Side-chain changes in a minibinder against alkyl hydroperoxide reductase C

Target, bacterial alkyl hydroperoxide reductase C (possibly a single domain of it): MSRSQTVINGIIIPSEWNEKGEIQNIAIVTFDEDTFLISRNNHAKTLMNSLRKTVTLSGKVSMKGIRKEICISKFQIHEP

Starting minibinder, 72 residues: SLGEFLERLFRWAERKVRSFLKSGVKNLRQSLEKAFVKSGFLKEFRKLSKKNPKIADKAFDKIIEEAIKRAQ

The site lies mostly on the target's strands. Binder helix 2 covers a largely nonpolar surface formed by target Ile11, Ile13, Pro14, Trp17 and Val29. Next to it, target Arg52 rests against binder Phe36 and Phe60 and forms salt bridges with binder Glu33, Asp57 and Asp61. All structures and outcomes here are computed, and none has been checked by experiment. Each candidate is built on the current lead, initially the starting design.

Candidate 1 combines R29M, Q30L and L42E. Binder Arg29 lies on target Trp17, near the like charge of target Arg52; binder Gln30 touches target Ser15; and binder Leu42 grazes target Ile11 and Arg52. The result is a large predicted loss. No reliable pose emerges, so the effects of the changes cannot be separated.

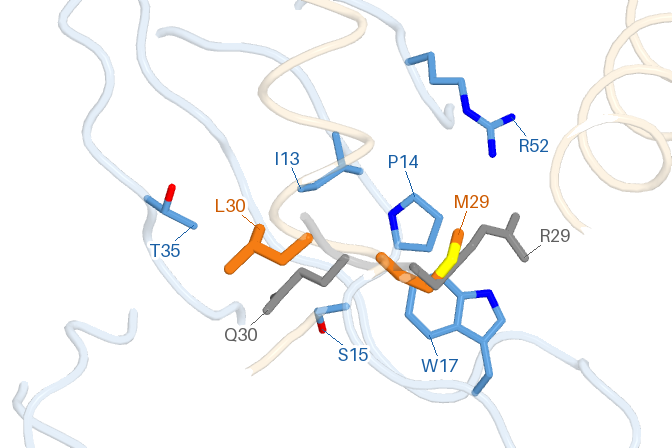
Q30L and R29M, overlaid on the earlier pose near target Ser15, Trp17 and Arg52, with old side chains in gray, new ones in orange and target residues in blue. These views use one predicted model apiece and draw its polar contacts as dashes; the description keeps to bonds found in a majority of the models.

Candidate 2 makes L42A alone, shortening the helix 3 leucine that brushes target Ile11 and Arg52. It is predicted to bind far more weakly, and its placement is uncertain. Such light contacts hardly explain this, though the leucine may also support the packing of the binder's helices.

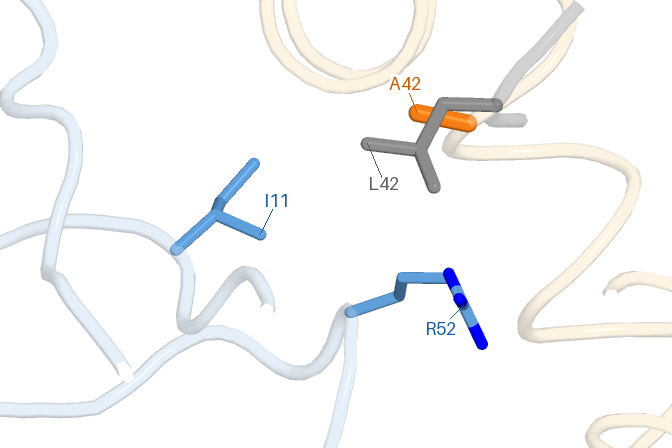
L42A beside target Ile11 and Arg52.

Candidate 3 carries E33K. Binder Glu33 lies against target Ile13, Pro14 and Trp17 while pairing with target Arg52. The change is expected to reduce affinity sharply. There is no dependable pose, plausibly because lysine replaces attraction to the arginine with repulsion.

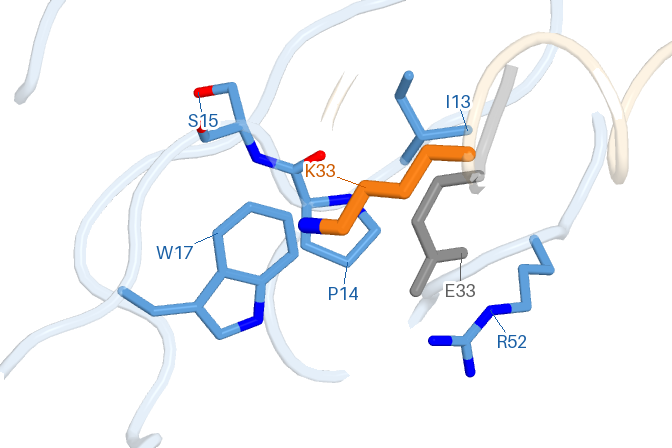
E33K, overlaid on the earlier pose, with target Ile13, Pro14, Trp17 and Arg52.

Candidate 4 introduces Q30Y, where the glutamine touches only target Ser15. This brings a large predicted gain and becomes the current lead. Binder Tyr30 spreads over target Ile13, Ser15, Trp17 and Ala27, while binder Lys34 picks up target Ile13 and binder Lys38 picks up target Val29. The broad ring probably buries nonpolar surface that glutamine leaves uncovered.

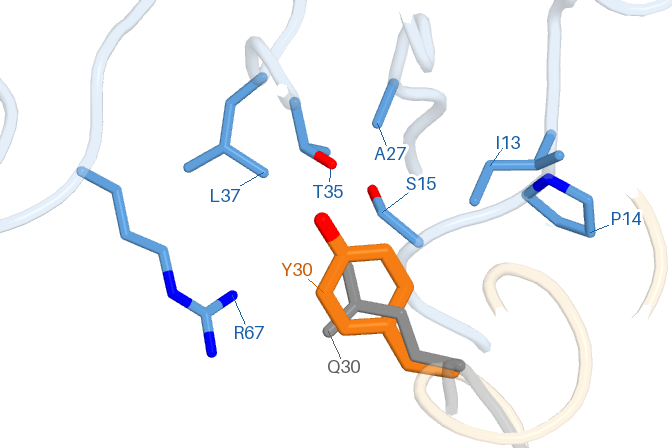
Q30Y among target Ile13, Pro14, Ser15 and Ala27.

Candidate 5 combines Y30D, F36Y and K38S. Binder Tyr30 covers the patch just described, binder Phe36 meets target Arg52, and binder Lys38 meets target Val29 and the target's own Glu33. Predicted binding is much weaker, with no settled pose. Trading a ring for a carboxylate on nonpolar surface is a likely cost, but the other changes may contribute.

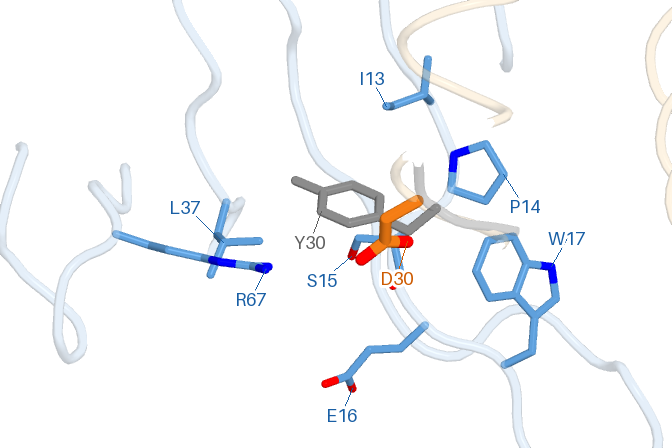
Y30D, overlaid on the earlier pose, near target Ile13, Ser15, Glu16 and Trp17.

Candidate 6 makes R29L, replacing the arginine that sits on target Trp17 near target Arg52. A large predicted loss follows. Binder Leu29 still reaches the tryptophan, but the salt bridge from binder Asp57 to target Arg52 disappears. Any relief of charge repulsion seems outweighed, perhaps because branched leucine alters how the helices sit.

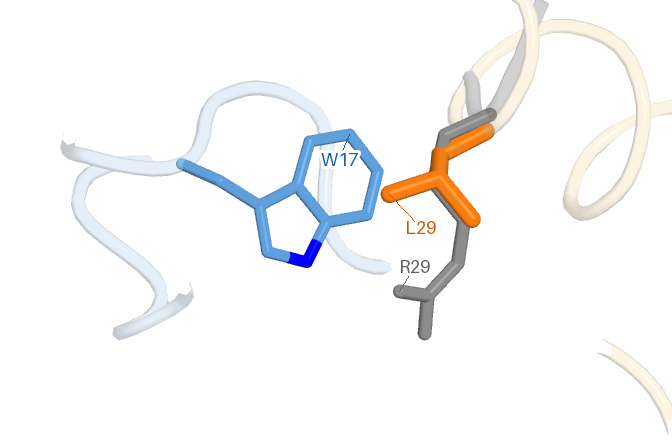
R29L against target Trp17.

Candidate 7 joins R29F, E33Q and L42P. Binder Arg29 and Glu33 both touch target Trp17, the glutamate also pairs with target Arg52, and binder Leu42 now rests on target Ile11. The set is expected to reduce affinity greatly, and it gives no trustworthy pose. Proline may disrupt helix 3 and glutamine cannot form a salt bridge, but neither effect is isolated.

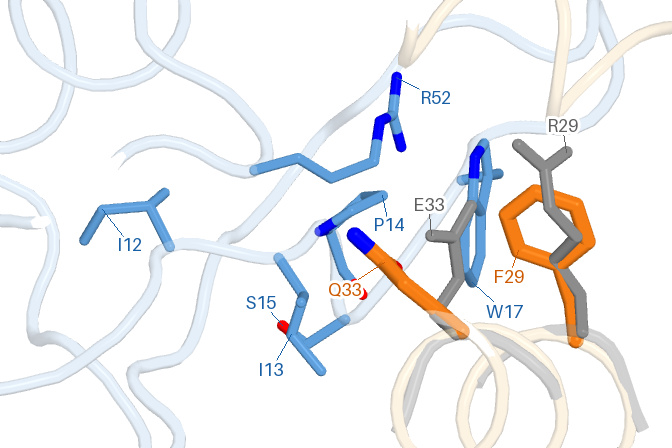
E33Q and R29F, overlaid on the earlier pose, near target Pro14, Trp17 and Arg52.

Candidate 8 carries E33T, K34M and D57Q. Binder Glu33 and Asp57 both pair with target Arg52, and binder Lys34 leans on target Ile13. It is predicted to bind much more weakly. Its contacts cannot be read reliably, although removing both acids from around the arginine is a plausible cause.

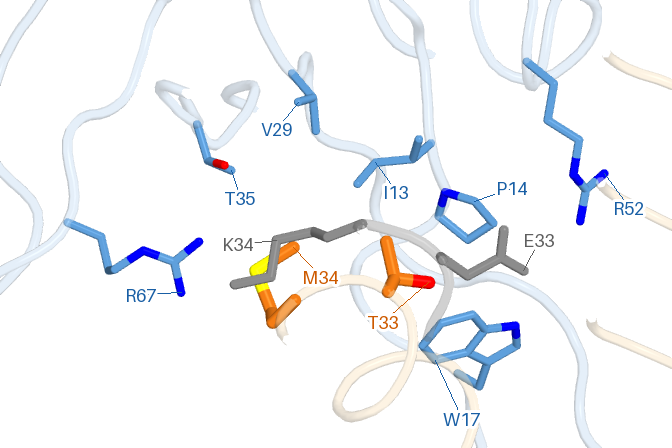
E33T and K34M near target Ile13, Trp17, Val29 and Arg52.

Candidate 9 combines K26G, R46Q and D57N. Binder Lys26, in a loop, has no lasting target contact. Binder Arg46 hydrogen-bonds to target Thr54 and the backbone of target Arg52, whose side chain pairs with binder Asp57. Together the changes are expected to enhance affinity, and all join Q30Y in the current lead.

Binder Gln46 keeps those hydrogen bonds and adds contact with target Pro80, while binder Asn57 holds target Arg52 by a hydrogen bond. Binder Phe45 also meets that arginine, though binder Val37 leaves target Ile13 and binder Lys38 leaves target Val29. Less positive charge near target Arg52 and Lys53 may help, but no single change can be credited.

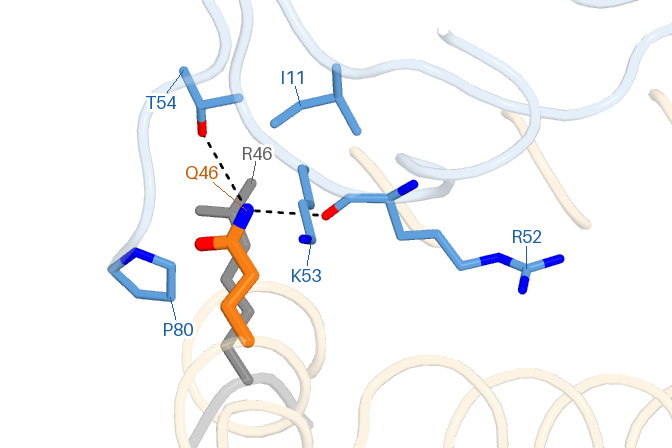
R46Q with target Arg52, Lys53, Thr54 and Pro80.

Candidate 10 makes P53Q in helix 4, where the proline only skims target Lys53. This gives a predicted loss. Glutamine skims the same lysine, and binder Arg29 is no longer close to target Arg52. These contacts do not explain the result.

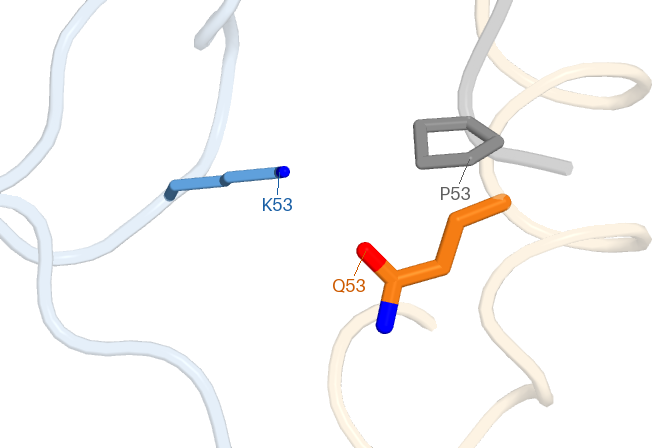
P53Q beside target Lys53.

Candidate 11 makes K38R at a lysine that rests on target Glu33. Predicted affinity is essentially unchanged, and the current lead keeps lysine. Arginine makes the same contact, so the two long, positive side chains appear interchangeable here.

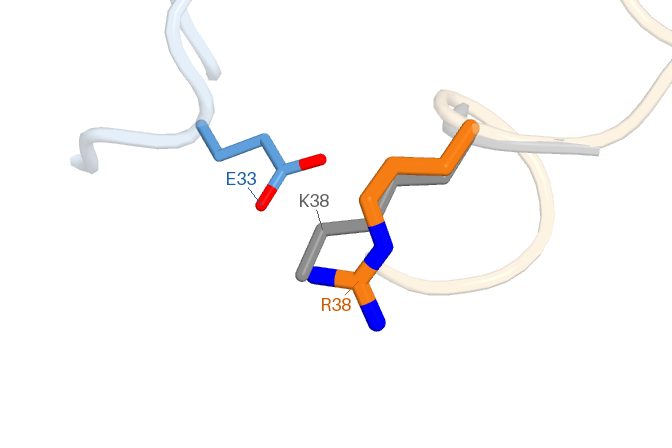
K38R beside target Glu33.

Candidate 12 carries N57M, replacing the asparagine that hydrogen-bonds to target Arg52. The predicted loss is large. Methionine finds no stable contact and the binder shifts, separating its Phe36 from target Arg52 and breaking the hydrogen bond from its Gln46 to target Thr54. A short polar partner for the arginine probably helps hold the whole pose.

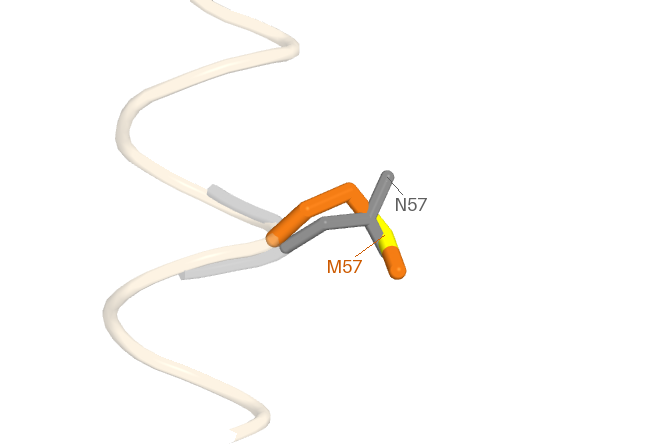
N57M, with the old binder overlaid on the new pose and no target residue near enough to draw.

Candidate 13 combines R29Q, V37A and P53Q. Binder Arg29 touches target Trp17, binder Val37 sits on target Ile11 and Val29, and binder Pro53 grazes target Lys53. It is predicted to bind far more weakly. Binder Gln29 and Ala37 keep those partners, but binder Gln53 has none. Binder Lys34 and Lys38 reach target Thr35 and Val29, respectively, while binder Asp61 loses its salt bridge to target Arg52. That loss and alanine's thinner packing may both matter, and P53Q is already unfavorable alone.

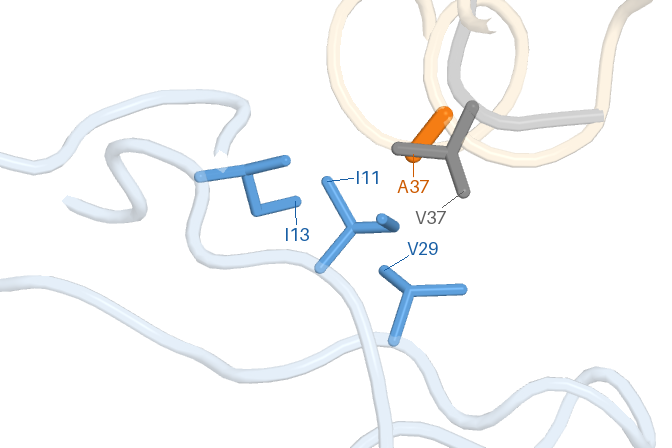
V37A among target Ile11, Ile13 and Val29.

Candidate 14 joins Y30S, E33Q and E65T. Binder Tyr30 covers target Ile13, Ser15 and Trp17, binder Glu33 pairs with target Arg52, and binder Glu65 has no persistent target contact. The combination is expected to reduce affinity. Binder Ser30 retains only target Trp17, and binder Gln33 keeps its packing but exchanges the salt bridge for a hydrogen bond. Reduced burial and charge pairing probably outweigh a new hydrogen bond from binder Lys50 to the backbone of target Pro80.

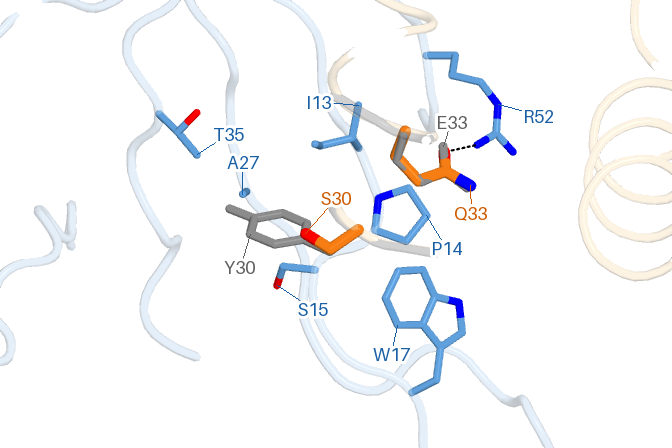
E33Q and Y30S with target Ile13, Ser15, Trp17 and Arg52.

Candidate 15 makes R29Q alone, at the arginine beside target Trp17 and Arg52. Predicted binding stays about level, so the change is not kept. Glutamine preserves the tryptophan contact without the nearby like charge. Positive charge therefore seems dispensable here, and the loss in candidate 13 more likely involves its other changes.

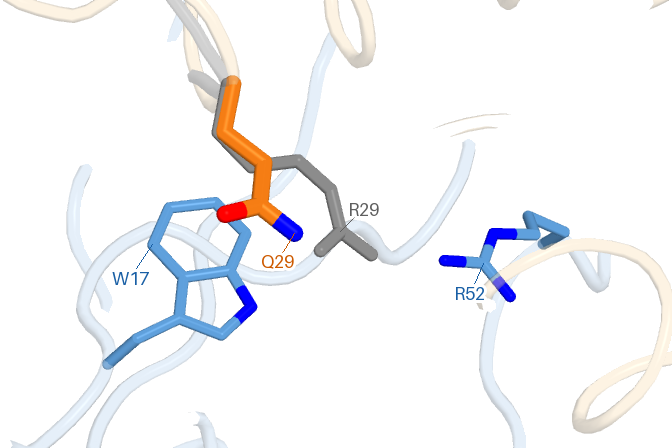
R29Q near target Trp17 and Arg52.

Candidate 16 combines N27L, K34M and P53G. Binder Asn27 and Pro53 lightly touch target Trp17 and Lys53, respectively, and binder Lys34 lies on target Ile13. There is no clear predicted gain or loss, and the current lead stands. Binder Met34 reaches target Ile13 and Val29, binder Lys50 hydrogen-bonds to the backbone of target Pro80, and binder Leu27 and Gly53 make no lasting contact. The changes may each be neutral, or they may offset one another.

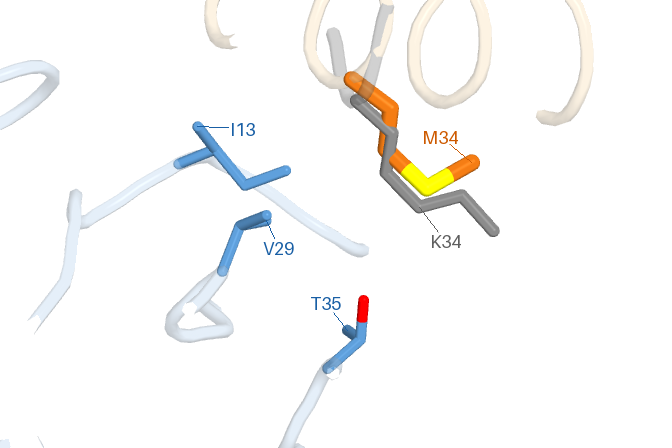
K34M with target Ile13, Val29 and Thr35.

The best design overall is candidate 9, which carries K26G, Q30Y, R46Q and D57N. It has a confidently modelled interface and is predicted to bind far more tightly than the start.

Its sequence: SLGEFLERLFRWAERKVRSFLKSGVGNLRYSLEKAFVKSGFLKEFQKLSKKNPKIANKAFDKIIEEAIKRAQ

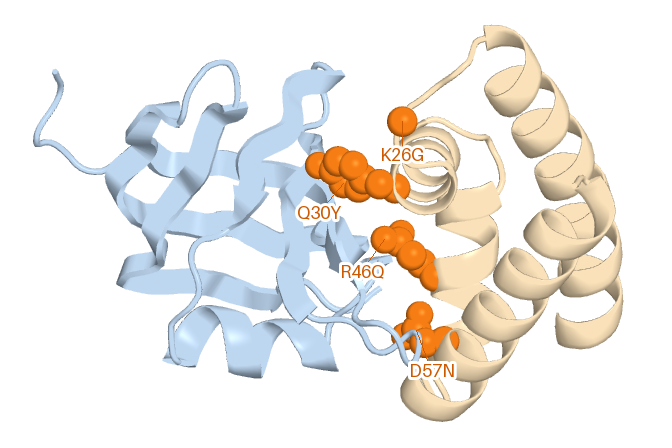
The whole final complex, with the target in pale blue, the binder in pale orange and side chains that differ from the start as orange spheres.

For this target, the predictions favor a binder that covers the nonpolar strand surface and surrounds target Arg52. The clearest gain comes from tyrosine at binder position 30, spanning target Ile13, Ser15 and Trp17. Binder Val37 and Leu42 supply nonpolar bulk over target Ile11, with more direct evidence for the leucine.

Around target Arg52, the favored arrangement has acids at binder positions 33 and 61, phenylalanines at 36, 45 and 60, and a short polar residue, asparagine or aspartate, at 57. Binder Gln46 adds hydrogen bonds to the arginine's backbone and target Thr54. The roles of the phenylalanines and of binder Gln46 and Asp61 are inferred from contacts, since none is changed alone.

Binder position 29 accepts arginine or glutamine, and position 38 accepts lysine or arginine. The predictions argue against leucine at binder position 29, lysine at 33, alanine at 42, glutamine at 53 and methionine at 57. On the evidence of combined changes only, they also disfavor a small or acidic residue at 30 and a neutral one at 33.